A lone phenylalanine, set among valine, alanines, leucine and histidines along one helix, marks this site on a Mycobacteriaceae response regulator with a CheY-like receiver domain and an HTH DNA-binding domain. A 64-residue minibinder meets it with two helices. The structures are computed, and every effect on binding is a prediction rather than a measurement.

Target sequence: MRCLIVDDSAVFVHAACHLLEHQGVTVVGVASTSEEASLRFAELRPDVTLVDVEFGDESGFDVAEQLHAIAPSAPLILVSTHIADHFAEMIASSPSVGFITKSGLTAEAILDLLGGSVEPQDGDRH

Starting binder: SKEREEEFIELMHEFFERLPEETSDNKIFSAAYSLLMEQFFKPGEERKSPEEIIREAERLVEEN

Computed backbone of the complex, before any changes:
């Protein structure tokens, strides 16, 4: 599985790369701006893209809309340090397939949202 | 703060160097990762050593 991370947090990016690589997910790229995200997304054609809902001065929800317009079938997962209830309305209107907290990130959580593992239910709150 | 981020990146390097040697279970790795990230996101908390984080992760997984 090839993953793109859209996030400007060096701490999260380093930790997520170590975690996901250990768990069999290849991080093929990182983007810290919406412009870089669009370019890398089109170039790398990842199997999944993690989009931070708040990165720098930009909105991850806007980035998710932009990436969805580029490739509507490519799965997007929103990530945040906050729980889903904090962004419930925006997650519900987002083209993402789900939401994962940064501290709760695992390859299994990604696979569950993509429908590729044991059947745990993702919450309706996204 | 840039200084806080740099300190945490150093902690992560120590953490990930120990983690492959201390654990054979993916669940323990995930629990330890989660504890490490929670430590970063909760400013004002006392910083636990990599060894303390790994042991707590082991205890959490064993309780399940």
């Amino acid at each position: 599985m090839r993953c793109l991370i859209v996030d400007d947090s060096a701490v999260f990016v380093h930790a997520a790369c170590h975690l996901l690589e250990h768990q069999g997910v290849t991080v093929v790229g990182v983007a810290s701006t919406s412009e870089e995200a669009s370019l890398r997304f089109a170039e790398l054609r990842p199997d999944v893209t993690l989009v931070d809902v708040e990165f720098g001065d930009e909105s991850g929800f806007d980035v998710a809309e932009q990436l969805h317009a580029i490739a509507p079938s490519a799965p997007l997962i929103l990530v945040s340090t906050h729980i889903a209830d904090h962004f419930a309305e925006m997650i519900a209107s987002s083209p993402s397939v789900g939401f994962i907290t940064k501290s709760g990130l695992t390859a299994e959580a990604i696979l569950d949202l993509l429908g590729g593992s044991v059947e745990p239910q993702d919450g309706d709150r996204h | 703060s840039k200084e806080r981020e740099e300190e945490f990146i150093e902690l992560m390097h120590e953490f990930f160097e120990r983690l492959p040697e201390e654990t054979s279970d993916n669940k323990i790795f995930s629990a330890a990762y989660s504890l490490l990230m929670e430590q970063f996101f909760k400013p004002g908390e006392e910083r636990k050593s990599p060894e303390e984080i790994i042991r707590e992760a082991e205890r959490l997984v064993e309780e399940n």

## Variant 1: F41K

The predicted effect of F41K on affinity is strongly detrimental. Binder F41, on helix 2, rests against target T81 and K102, and the variant has no reliable binding pose. A positive charge beside K102 may be repelled.

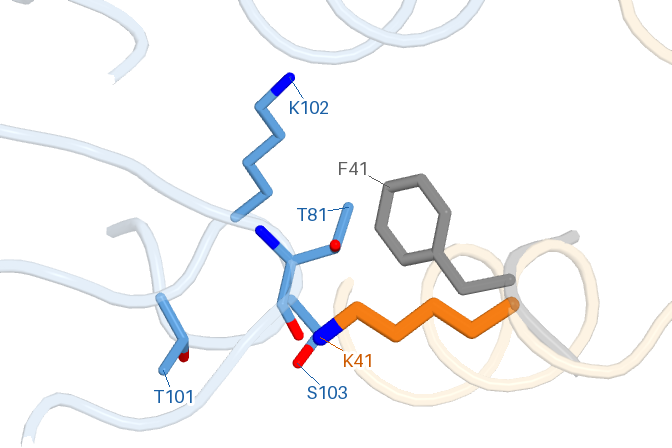
F41K overlaid on the earlier pose near target T81 and K102, with the old side chain gray, the new one orange and target residues blue. Throughout, dashed lines are the polar contacts of just the one model drawn; the description keeps to bonds found in a majority of the models.

## Variant 2: H13K

When H13K is introduced, the modelled complex is about as tight as before. Binder H13, on helix 1, only grazes target H14, and lysine makes no lasting contact, so there seems little to lose. The working design keeps histidine.

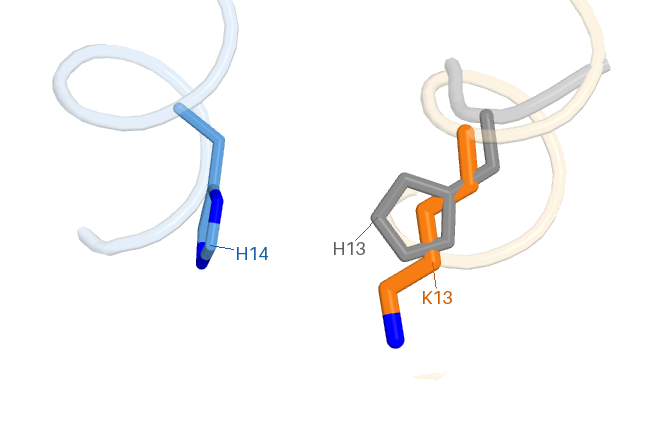
H13K beside target H14.

## Variant 3: S30K

With S30K introduced, predicted affinity falls sharply. The small helix 2 serine hydrogen-bonds to target Q23, whereas the lysine variant cannot be placed with confidence. A long, charged side chain probably fits poorly here.

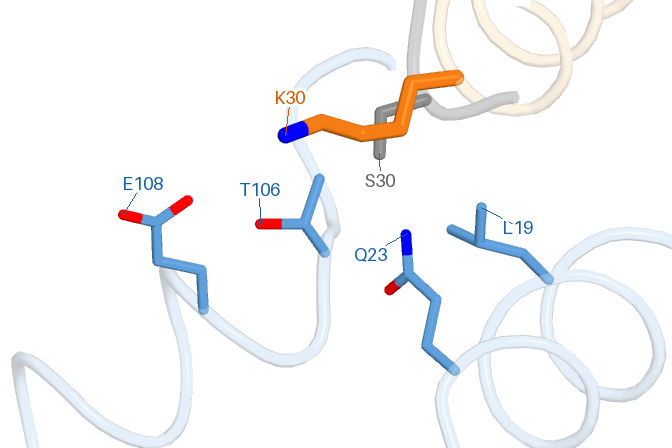
S30K near target L19, Q23 and T106.

## Variant 4: S34A

Essentially no effect on affinity is expected from S34A. This helix 2 position loses its hydrogen bond to the backbone of target S103, which alanine only brushes. Binder E38 now touches and hydrogen-bonds to S103, which may compensate. The substitution is not kept.

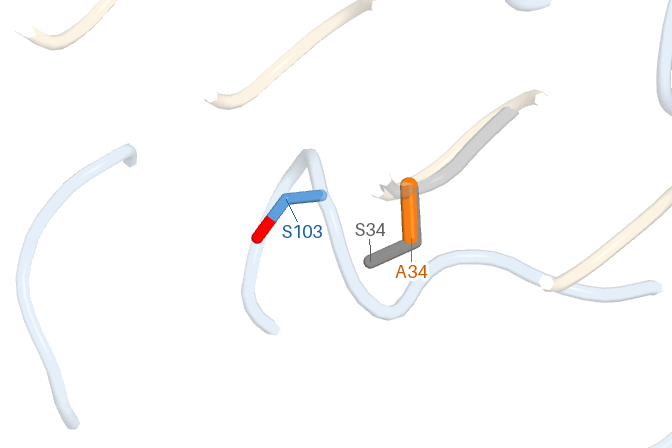
S34A beside target S103.

## Variant 5: N26D, F29W, S30T, Y33F

When N26D, F29W, S30T and Y33F are introduced along helix 2, the modelled complex is much weaker. In the working design, binder N26 and S30 hydrogen-bond to target Q23, and binder F29 lies against target L19 and H22. Binder Y33 nestles among target A15, L19, S103 and L105 and hydrogen-bonds to the K102 backbone. The variant gives no dependable pose, and no single substitution can be blamed.

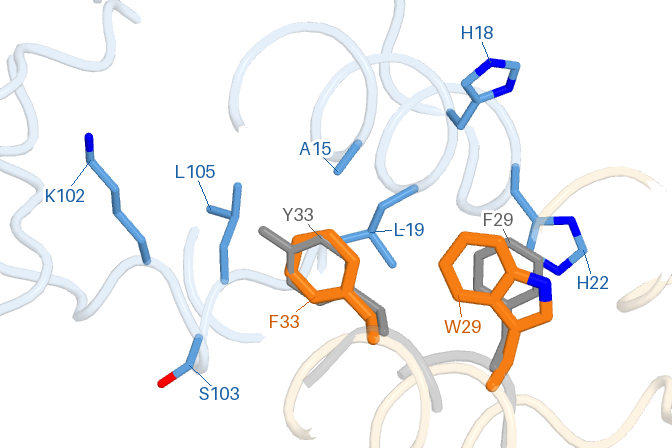
Y33F and F29W near target A15, L19, H22 and K102.

## Variant 6: F8R, F16Y, S34N, F40D

With F8R, F16Y, S34N and F40D introduced, computed affinity drops steeply. Binder F8 and F40 normally cover target V11, binder F16 meets target A15 and H18, and binder S34 bonds to the target S103 backbone. The new contacts are uncertain. Surrounding a nonpolar valine with charges is a plausible cause, though the other changes may contribute.

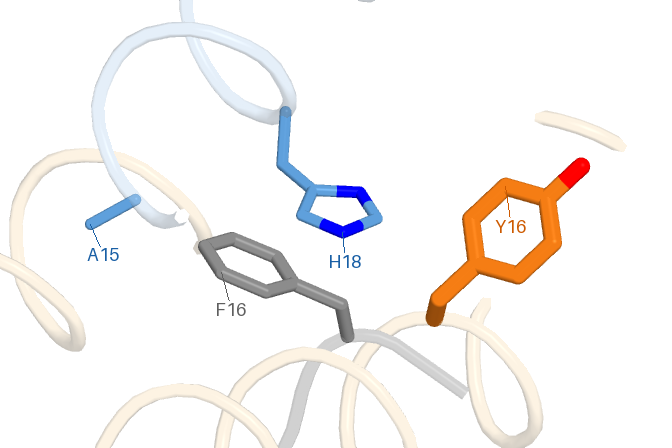
F16Y overlaid on the earlier pose beside target A15 and H18.

## Variant 7: F29W

The predicted effect of F29W alone is strongly beneficial. Tryptophan keeps phenylalanine's contacts with target L19 and H22 and adds a hydrogen bond to H22. Binder N26 and the backbone of binder S24 also gain hydrogen bonds to that histidine. Indole offers a broad nonpolar face and an NH donor, which likely suits a leucine next to a histidine. F29W enters the working design, showing that a group of changes, as in variant 5, can hide a useful one.

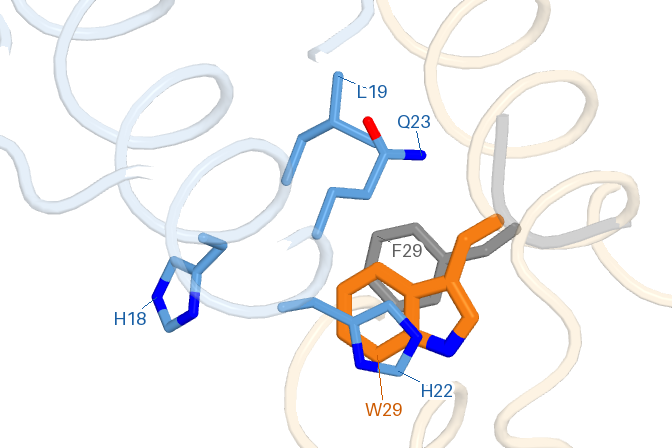
F29W among target H18, L19, H22 and Q23.

## Variant 8: M37R

When M37R is introduced, the complex is predicted to be far weaker. Binder M37 reaches from helix 2 to target V11, F12 and S103, and with arginine no convincing pose emerges. This largely nonpolar patch probably cannot accommodate a buried charge.

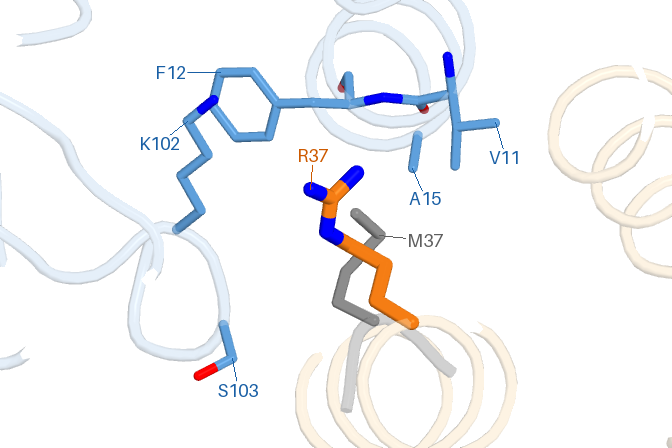
M37R overlaid on the earlier pose near target V11, F12 and S103.

## Variant 9: H13E, F16L, Y33R, F40L

With H13E, F16L, Y33R and F40L introduced, expected affinity falls a long way. The original rings contact target H14, the A15/H18 pair, the pocket around L19 and L105, and V11, respectively. The variant's placement is unresolved. Arginine in the tyrosine's pocket is a reasonable suspect, but is not tested alone.

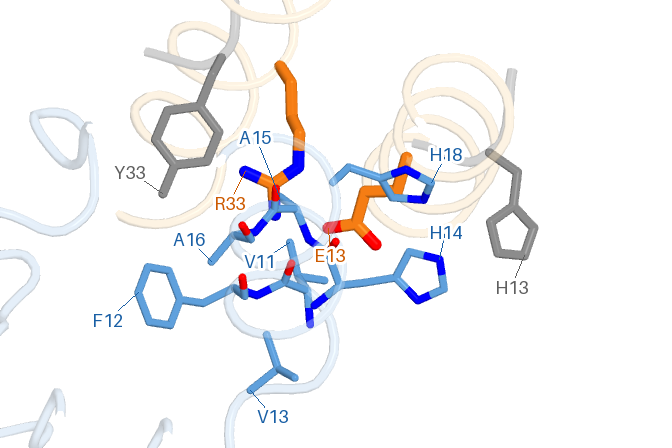
Y33R and H13E overlaid on the earlier pose near target H14, A15 and A16.

## Variant 10: M12Q, H13S, S24Y, Y33I

The computed effect of M12Q, H13S, S24Y and Y33I is severely detrimental. Binder M12, on helix 1, normally spans target V11, H14 and A15, with binder H13 also against H14, while the loop backbone at binder S24 bonds to target H22. No trustworthy pose remains. Isoleucine cannot reproduce tyrosine's hydrogen bond to target K102, which may be part of the cost.

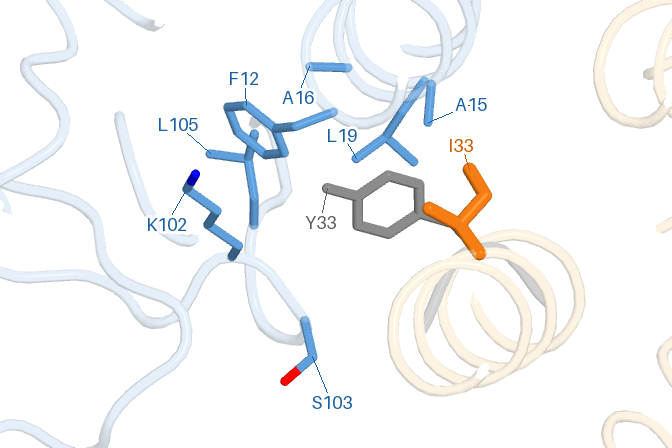
Y33I near target A15, L19, K102 and L105.

## Variant 11: M12S, S24D, Y33F, F40Q

When M12S, S24D, Y33F and F40Q are introduced, the modelled complex is weaker. Binder S12 trades methionine's packing for a hydrogen bond to target H14, and binder D24 retains the backbone bond to target H22. Binder F33 sits against target A15, A16, L19 and L105 but lacks the hydroxyl that bonds to K102. Binder Q40 still meets target V11, now joined by binder I9. The missing hydroxyl or the more polar cover over V11 could explain the decline.

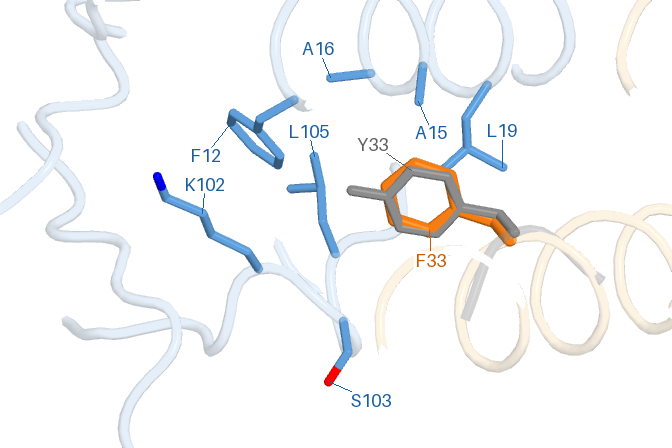
Y33F among target A15, A16, L19, K102 and L105.

## Variant 12: M12Y, F16H, N26T, S30Y

With M12Y, F16H, N26T and S30Y introduced, predicted affinity falls heavily. The first two alter the binder's packing around target A15, and the others replace hydrogen-bond partners of target H22 and Q23. Without a credible pose, crowding by the new tyrosines is only a guess.

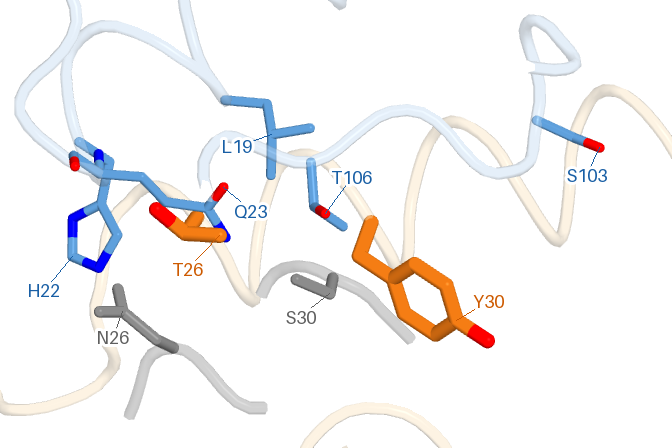
N26T and S30Y overlaid on the earlier pose near target L19, H22 and Q23.

## Variant 13: E5P

No real effect on affinity is expected from E5P. Binder E5 hydrogen-bonds to target S9 and leans on V11. Proline only skims V11, and binder M12 loses touch with target A15. These contacts appear dispensable, and proline is often tolerated near the start of a helix. The working design keeps E5.

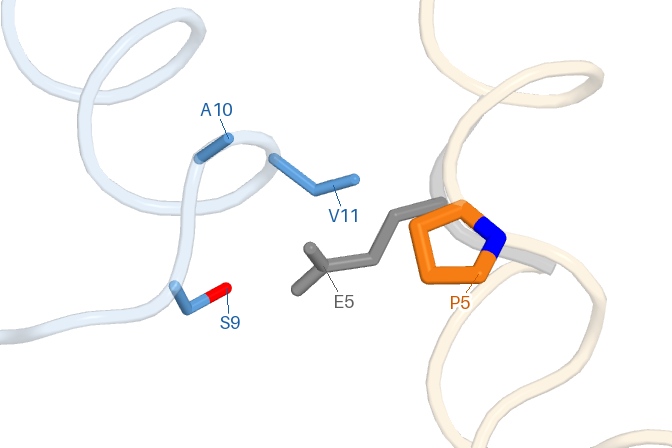
E5P near target S9, A10 and V11.

## Variant 14: S24D

When S24D is introduced, the predicted complex is scarcely different in strength. Both residues bond to target H22 through the binder's loop backbone, which probably explains the tolerance. Serine stays in the working design.

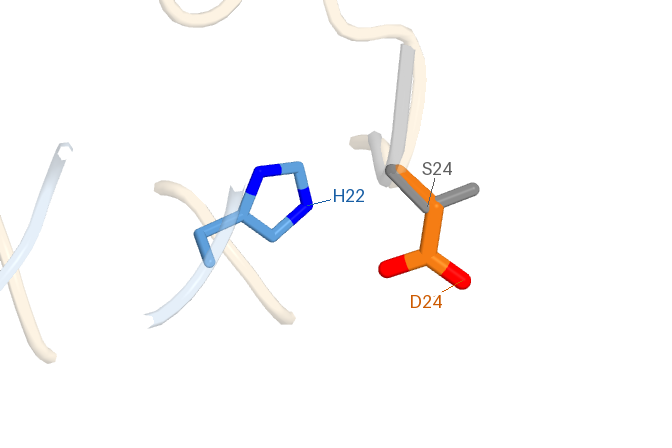
S24D beside target H22.

## Variant 15: E5W, M12V, W29L, F40K

With E5W, M12V, W29L and F40K introduced, modelled affinity falls substantially. Binder L29 touches target L19 and Q23 but leaves H22, which also loses its hydrogen bonds from binder S24 and N26. Binder W5 and K40 contact target V11, binder V12 no longer reaches it, and binder F16 shifts from target A15 to L19. Given variant 7, losing the H22 network is a likely contributor.

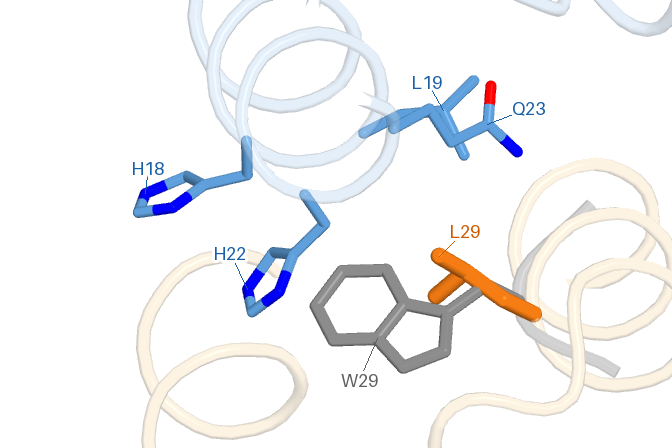
W29L among target H18, L19, H22 and Q23.

## Variant 16: F41E

F41E is expected to have little or no effect on affinity. Glutamate keeps the contact with target T81 but not K102, and binder M12 slips off target A15. Set beside F41K, this suggests that the ring is optional and that positive charge is the problem near K102. The substitution is not carried forward.

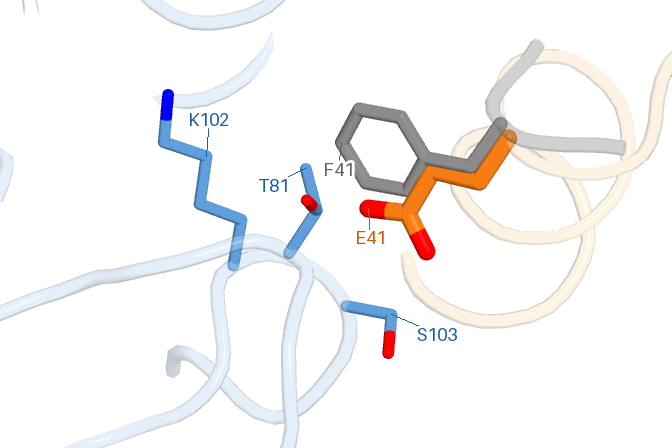
F41E near target T81, K102 and S103.

## Variant 17: I9L, M12S, S24D, F40Y

When I9L, M12S, S24D and F40Y are introduced, the predicted complex is tighter. On helix 1, binder I9 hardly reaches target V11, whereas leucine settles against both A10 and V11. Binder S12 hydrogen-bonds to target H14, and binder D24 keeps the backbone bond to target H22. Binder Y40 holds a ring against V11, while binder E5 loses that contact.

All four substitutions are kept. Variant 11 shares M12S and S24D, so the difference between them presumably lies in L9, Y40 or the retained Y33, though none is isolated.

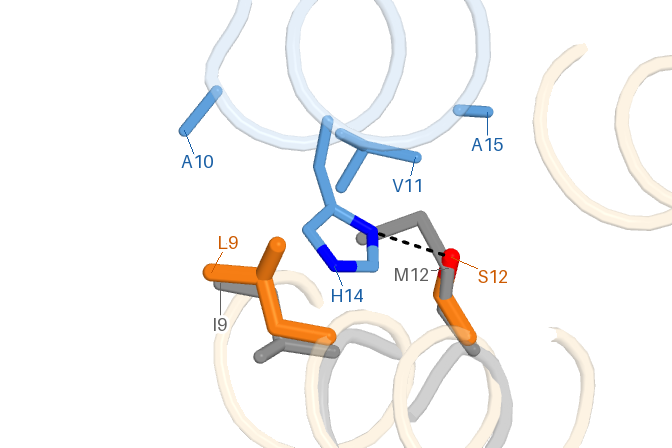
M12S and I9L near target A10, V11, H14 and A15.

## The final design and what the target wants

Variant 17 is the best design overall. It carries I9L, M12S, S24D, F29W and F40Y, and is predicted to bind far better than the start.

Final binder: SKEREEEFLELSHEFFERLPEETDDNKIWSAAYSLLMEQYFKPGEERKSPEEIIREAERLVEEN

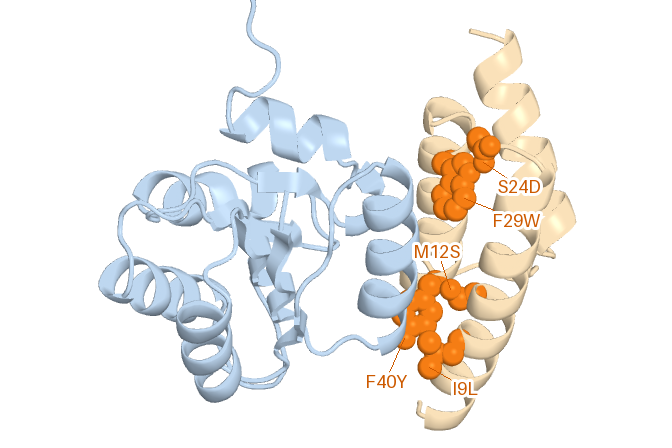
The final complex, with the target pale blue, the binder pale orange and side chains that differ from the start as orange spheres.

The predictions most clearly favor tryptophan at binder position 29, against target L19 and H22. Its own hydrogen bond is absent from the final model, but those from binder N26 and the position 24 backbone to H22 persist. They also favor a small polar residue at 30 facing target Q23, and a nonpolar one such as methionine at 37 over target F12. Evidence from grouped substitutions, which is less certain, supports tyrosine at 33, phenylalanine at 16, and aromatic residues at 8 and 40 with leucine at 9 around target V11.

Binder positions 5, 13, 24 and 34 tolerate the single changes tried, 41 accepts glutamate, and 12 can be serine in the final combination. The clearest thing to avoid, according to the predictions, is a long, positively charged side chain at 30, 37 or 41.